Interviewer: The target is a GYD domain-containing protein from Acidimicrobiales, or possibly one domain of it: MPKAVMFGKYSTEAWKGAVEQGATARETQVRALFESLGASLDGFYMLPGGDWDFMLMVDVPGADTLAAVKKAVSPTGAVVAQDTRVIMTAAEFDASGSGSYNAPNG

The starting design is a 65-residue minibinder: SMTEEELFEEVKKIIRENKKEDVSDLTSQLLKFVKKWVKENGLEPYKLDILMLPVAILVVKIKKQ

The predicted pose of the binder on its target:
């Protein structure tokens, strides 16, 4: 299952909500959202420095799942900027170039 | 006035009545509805943020039913 990392930045009101609700409660709800879309949340991290406010790592069935999350969350206004990257393990990287058709000459 | 529990029951009803709408459009509609409720109950604006992730989860779950 593909893995992605998502960096996000909260609006001012979403920051206030996260502090009031607690980051642990926010993580529980984020986990529930991804699970409802067939994904699995591997980690949710608050970022005390830099321009990003949180980072999460997620296993997703495909890119359409990342789009579905964006469609569900973006209209809420909570996340004003994001940067989402598909990532791979070192072993997956070494195997790439064999192609999606499983060429043996990796 | 409508309680938070009653708000979520009304949210579920709206989702069921509009299951054909795209997730993004339905969530935007619900944002307006929940925002009105927050204002009418004299609650702070950050309460809207706290409520909207549960609302988005309900949209996703109920549309799959």
């Amino acid at each position: 299952m593909p893995k992605a990392v998502m960096f996000g930045k909260y609006s001012t009101e979403a920051w206030k909500g996260a502090v009031e609700q607690g980051a642990t409660a926010r993580e529980t709800q984020v986990r529930a959202l991804f699970e409802s879309l067939g994904a699995s949340l591997d980690g949710f991290y608050m970022l005390p420095g830099g321009d990003w406010d949180f980072m999460l790592m997620v296993d997703v069935p495909g890119a359409d799942t990342l789009a579905a999350v964006k469609k569900a969350v973006s209209p809420t206004g909570a996340v004003v900027a994001q940067d989402t990257r598909v990532i791979m393990t070192a072993a997956e990287f070494d195997a790439s170039g064999s192609g999606s058709y499983n060429a043996p000459n990796g | 006035s409508m309680t938070e529990e009653e708000l979520f029951e009304e949210v579920k009803k709206i989702i069921r009545e509009n299951k054909k709408e795209d997730v993004s459009d339905l969530t935007s509609q619900l944002l307006k509805f929940v925002k009105k409720w927050v204002k009418e109950n004299g609650l702070e604006p950050y309460k809207l943020d706290i409520l909207m992730l549960p609302v988005a989860i309900l949209v996703v779950k109920i549309k799959k039913q």

How does it sit?

Designer: Mostly on its third helix, which runs from target Glu13 past Gln29 to Leu37. Its second helix touches target Ala72 and Pro75. All structures and binding effects here are computed predictions, not measurements.

Interviewer: What does I50E+I57M do?

Designer: Binder Ile50 rests on target Gly17, Glu20 and Gln21, and Ile57 on target Gln29 and Leu33. The pair is predicted to be severely damaging, leaving no reliable pose. A new negative charge beside target Glu20 could be repelled, but the two swaps can't be separated.

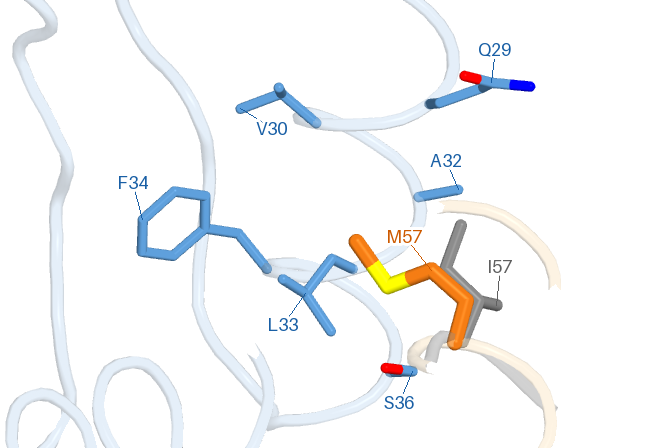
I57M, laid onto the parent's pose, near target Gln29, Leu33 and Ser36, with the old side chain gray, the new one orange and target residues blue. The close-ups each come from a single predicted structure, whose polar contacts are dashed; the text goes by what most predictions agree on, which may be fewer bonds.

Interviewer: And V60H?

Designer: Binder Val60, on the third helix, lies against target Ser36 and Leu37. The modelled interface deteriorates sharply, and the binder's placement becomes uncertain. A polar ring probably fits poorly where a small hydrocarbon meets leucine.

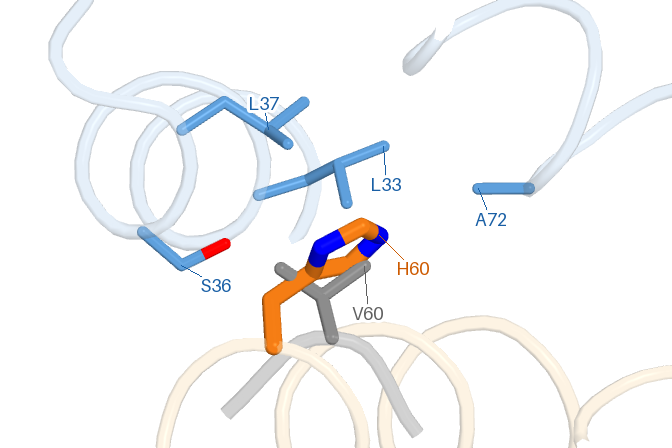
V60H beside target Leu33, Ser36 and Leu37.

Interviewer: What about I50Q?

Designer: This replaces the isoleucine covering target Gly17, Glu20 and Gln21, and is predicted to be damaging. Glutamine still touches Gly17 and Gln21, and hydrogen-bonds to Glu20 and the Gly17 backbone. Those bonds apparently don't repay the loss of nonpolar packing, perhaps because polar groups must shed water to form them.

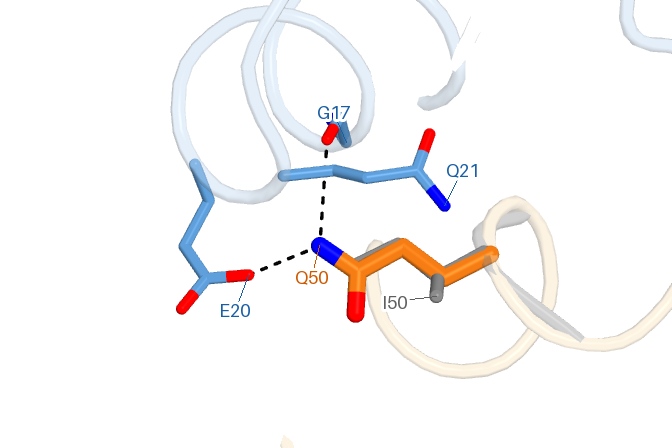
I50Q with target Gly17, Glu20 and Gln21.

Interviewer: How does P45F fare?

Designer: Binder Pro45 sits early in the third helix, against target Glu13. The swap is predicted to be very damaging, with no dependable docking. Proline restrains the backbone and often suits a helix's start, so phenylalanine may lose that shaping or simply be too big.

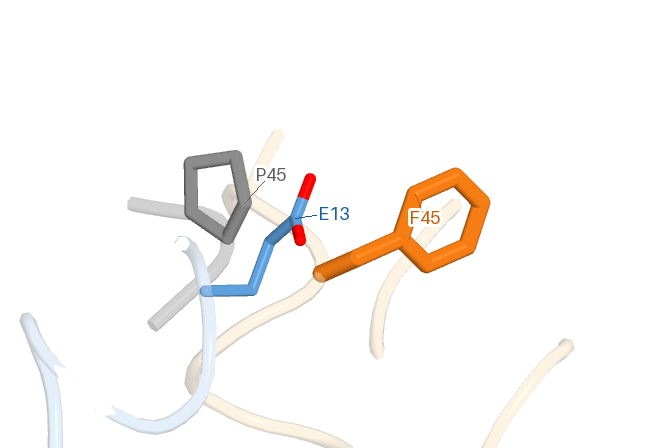
P45F next to target Glu13.

Interviewer: Take Y46M+V60Y.

Designer: Binder Tyr46 lies across target Lys16, Gly17 and Glu20, with a backbone hydrogen bond linking it to Glu13, while Val60 meets target Ser36 and Leu37. The modelled interface deteriorates badly, and no clear pose emerges. Removing a ring at one end of the helix or adding one at the other could each be responsible.

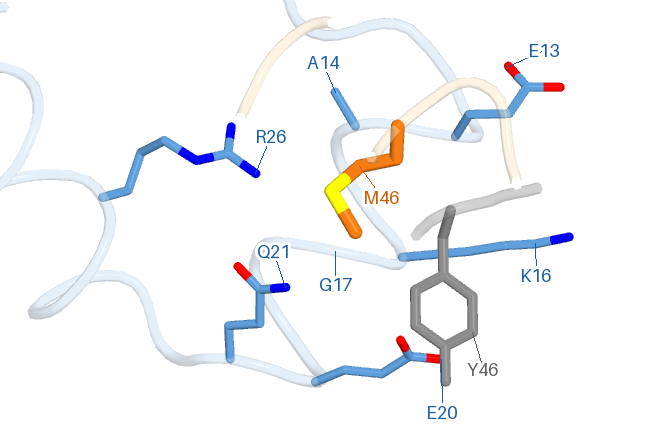
Y46M among target Glu13, Lys16, Gly17 and Glu20.

Interviewer: What happens with V60K?

Designer: Again the valine against target Ser36 and Leu37 goes. The design is predicted to be heavily damaged and has no trustworthy placement. Histidine, tyrosine and lysine are all larger and more polar than valine, so either size or polarity may be the trouble.

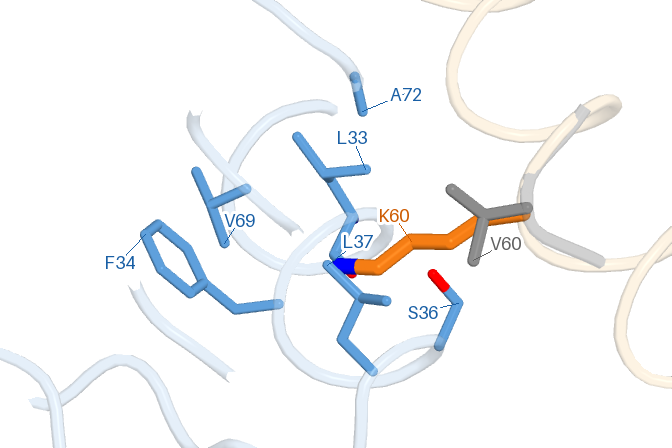
V60K, laid onto the parent's pose, near target Leu33, Ser36, Leu37 and Ala72.

Interviewer: And P54Q?

Designer: Binder Pro54 touches target Gln29 from the middle of the third helix. Replacing it is predicted to be strongly damaging, and the pose becomes uncertain. Proline usually bends a helix, and this bend may help the binder follow the target's surface.

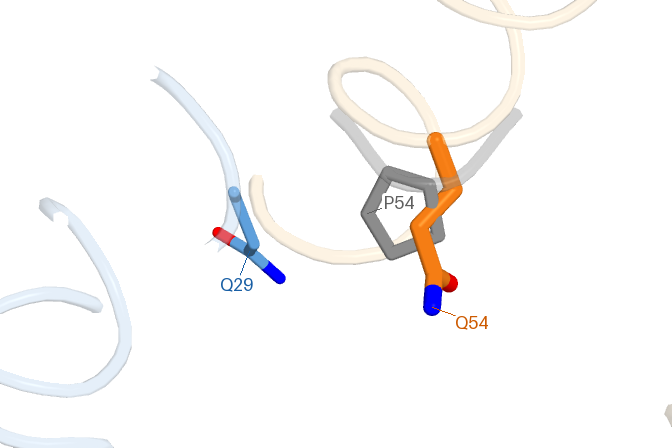
P54Q beside target Gln29.

Interviewer: What comes of S24L+D49Y?

Designer: Binder Ser24, on the second helix, only grazes target Lys71 and Pro75. Asp49, on the third, touches target Glu13 and Ala14 and forms a salt bridge with Arg26. The modelled interface deteriorates.

Leu24 now rests on Lys71 and Pro75. Tyr49 keeps Glu13 and Ala14, reaches target Ala78, and trades the salt bridge for a backbone hydrogen bond with Arg26. Binder Leu53 gains target Arg26 and Val60 gains target Leu33, but Val23 loses target Ala72. The second helix may have shifted, though neither swap can be singled out.

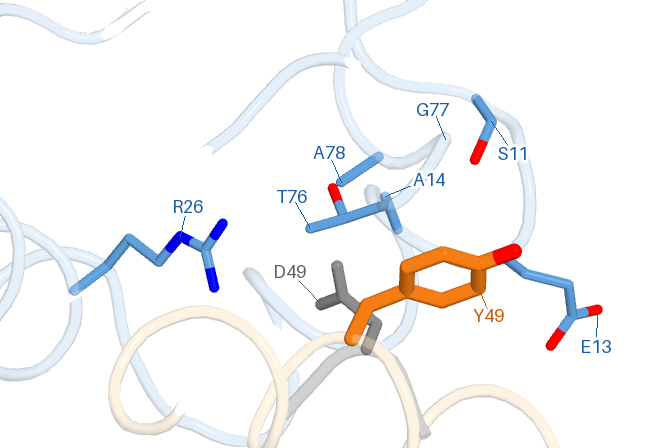
D49Y with target Glu13, Ala14, Arg26 and Ala78.

Interviewer: How about L31R+Q65E?

Designer: Binder Leu31, on the second helix, just brushes target Pro75 and Thr76, and the terminal Gln65 has no lasting target contact. The pair is predicted to be advantageous and becomes the parent. Arg31 lies against Thr76 and hydrogen-bonds to its backbone, while Glu65 still makes no steady contact. Arginine's reach suits a free carbonyl at the end of a target helix, a plausible explanation, although neither swap appears alone.

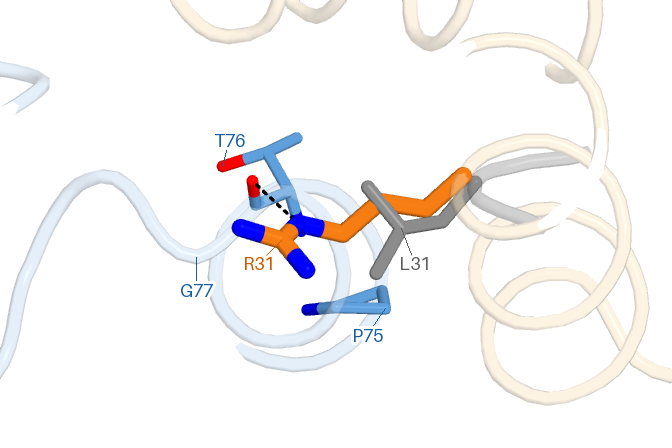
L31R near target Pro75, Thr76 and Gly77.

Interviewer: What does Y46N do to that parent?

Designer: It removes the binder's ring from target Lys16, Gly17 and Glu20, and the modelled interface deteriorates. Asparagine keeps Lys16 and hydrogen-bonds to Glu20 but loses Gly17. Glycine leaves a flat patch on a helix, which a broad ring probably covers better than a short amide. The parent stays.

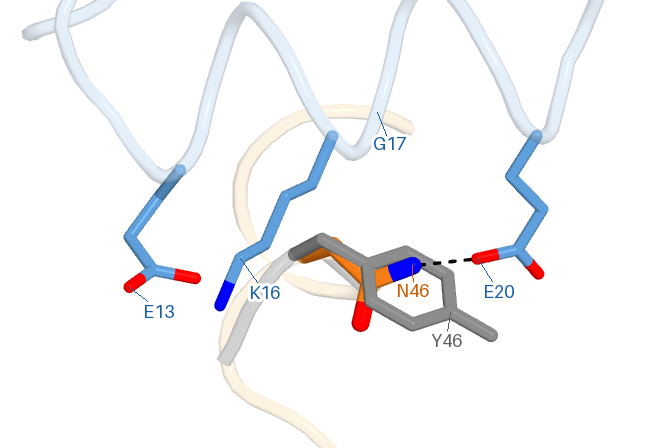
Y46N with target Lys16, Gly17 and Glu20.

Interviewer: And L53P?

Designer: Binder Leu53 sits at the center of the third helix, on target Gln29 and Val30. The swap is predicted to be severely damaging, with no settled pose. Proline gives up leucine's reach and, directly before the binder's Pro54, probably distorts the helix.

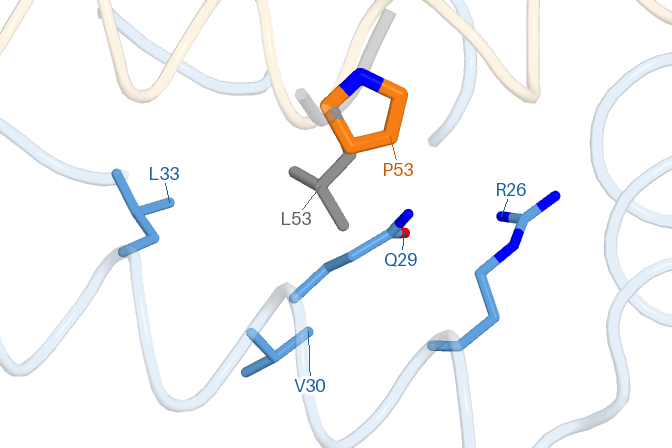
L53P facing target Arg26, Gln29 and Val30.

Interviewer: Where does I57Q lead?

Designer: Binder Ile57 is the contact with target Gln29 and Leu33. Without it, the modelled interface deteriorates greatly. Glutamine touches target Ala32 and Leu33 and hydrogen-bonds to Ser36, but leaves Gln29. An amide is likely a poor replacement for hydrocarbon beside leucine, even with the added bond.

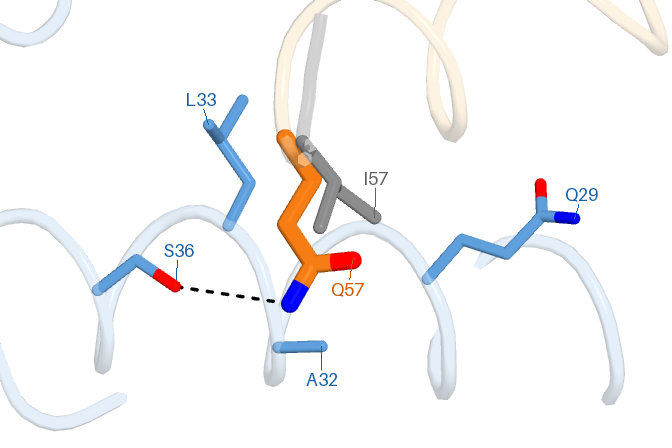
I57Q with target Gln29, Ala32, Leu33 and Ser36.

Interviewer: What about D49F?

Designer: Binder Asp49 still touches target Glu13 and Ala14 and pairs with Arg26. The swap is predicted to be advantageous and is carried forward. Phenylalanine keeps Glu13 and Ala14, extends to the target loop at Gly77 and Ala78, and has a backbone hydrogen bond with Arg26. Binder Leu53 trades target Val30 for Arg26.

Covering those small residues seems worth more than the salt bridge, and removing a charge near Glu13 may help too. The earlier tyrosine design may have suffered from its hydroxyl or from the accompanying S24L.

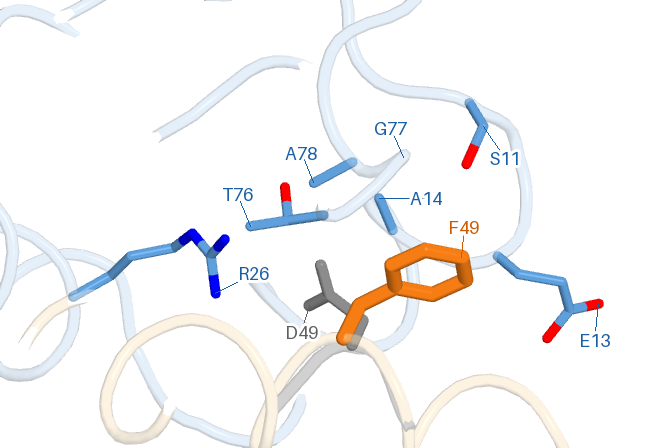
D49F among target Glu13, Ala14, Arg26, Gly77 and Ala78.

Interviewer: How does L53V go?

Designer: In this parent, binder Leu53 rests on target Arg26 and Gln29. The modelled interface deteriorates drastically, leaving the docking unresolved. Valine is also nonpolar, but it is shorter and less comfortable in a helix, so leucine's length and shape probably matter.

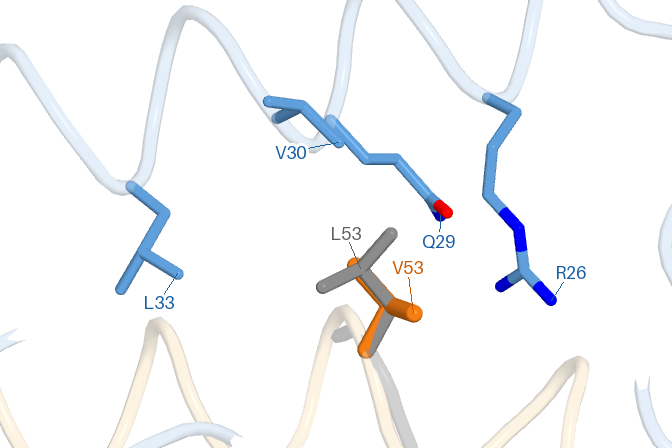
L53V near target Arg26, Gln29 and Val30.

Interviewer: And Y46N+L53Y?

Designer: Binder Tyr46 covers target Lys16, Gly17 and Glu20 and has its backbone bond with Glu13, while Leu53 meets target Arg26 and Gln29. Together the swaps are predicted to be highly damaging, and no credible pose results. Y46N already hurt an earlier parent. Tyrosine at 53 may add crowding, but its share is unknown.

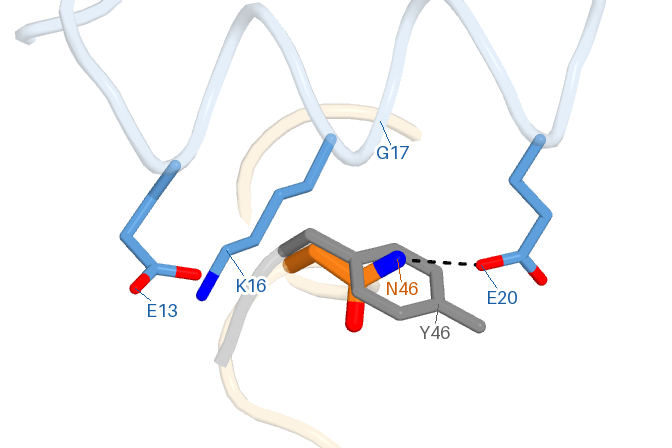
Y46N beside target Glu13, Lys16, Gly17 and Glu20.

Interviewer: What does S28V do?

Designer: Binder Ser28, on the second helix, makes only glancing contact with target Pro75. The modelled interface deteriorates steeply. Valine hardly touches Pro75 either, while binder Val23 loses target Ala72 and binder Pro45 loses target Glu13. That suggests a wider shift, but the local contacts don't explain so large an effect.

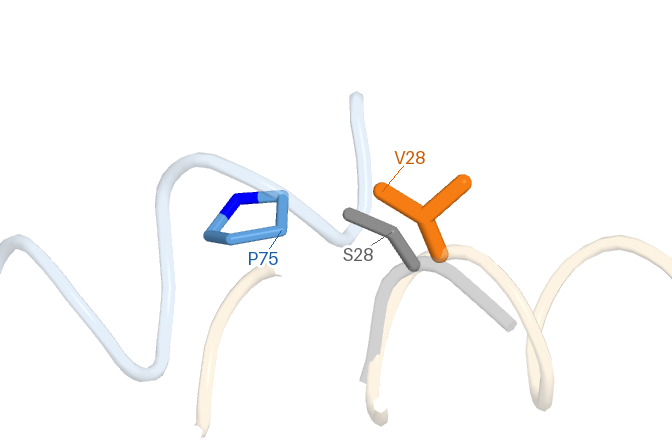
S28V next to target Pro75.

Interviewer: And T27V?

Designer: Binder Thr27, also on the second helix, leans on target Pro75. The swap is predicted to be advantageous and is kept. Val27 touches both Pro75 and Thr76, and binder Ala56 gains target Ala72. Replacing a hydroxyl with a methyl preserves the shape and probably lets the helix settle against a largely nonpolar patch.

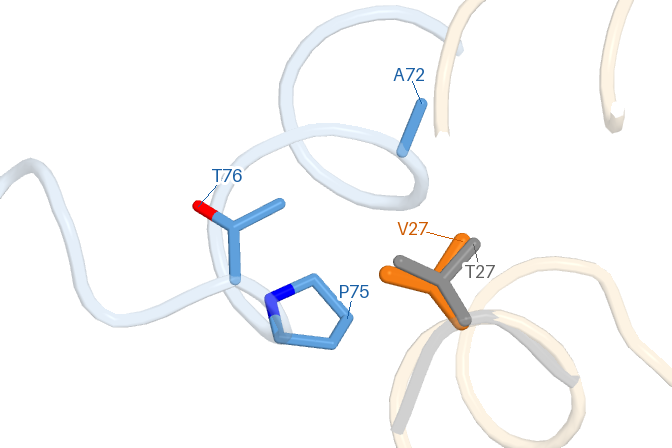
T27V with target Ala72, Pro75 and Thr76.

Interviewer: Which design comes out best overall?

Designer: The one carrying T27V+L31R+D49F+Q65E: SMTEEELFEEVKKIIRENKKEDVSDLVSQLRKFVKKWVKENGLEPYKLFILMLPVAILVVKIKKE

Its modelled interface is greatly improved over the start, and the pose is predicted with confidence.

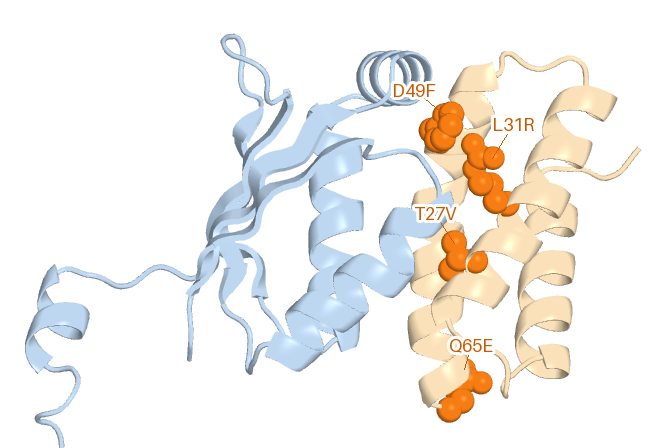
The whole final complex, with the target pale blue, the binder pale orange and side chains that differ from the start as orange spheres.

Interviewer: So what does this target want from a binder?

Designer: The predictions favor a largely nonpolar third helix. That means a ring at binder position 46 and isoleucine at 50 around target Gly17, and phenylalanine at 49 between target Ala14 and the Gly77–Ala78 loop. Further along, they favor leucine at 53 against target Arg26 and Gln29, isoleucine at 57 against target Leu33, and a compact valine at 60 against target Leu37. The binder's Pro45 and Pro54 are best retained.

On the second helix, they favor valine at 27 against target Pro75 and Thr76, serine left at 28, and probably arginine at 31 to reach the Thr76 backbone.

They disfavor larger, more polar side chains at 60, shortening Leu53, and exchanging packing at 46, 50 or 57 for amides. At all three of those positions, the design gains hydrogen bonds and its modelled interface still deteriorates.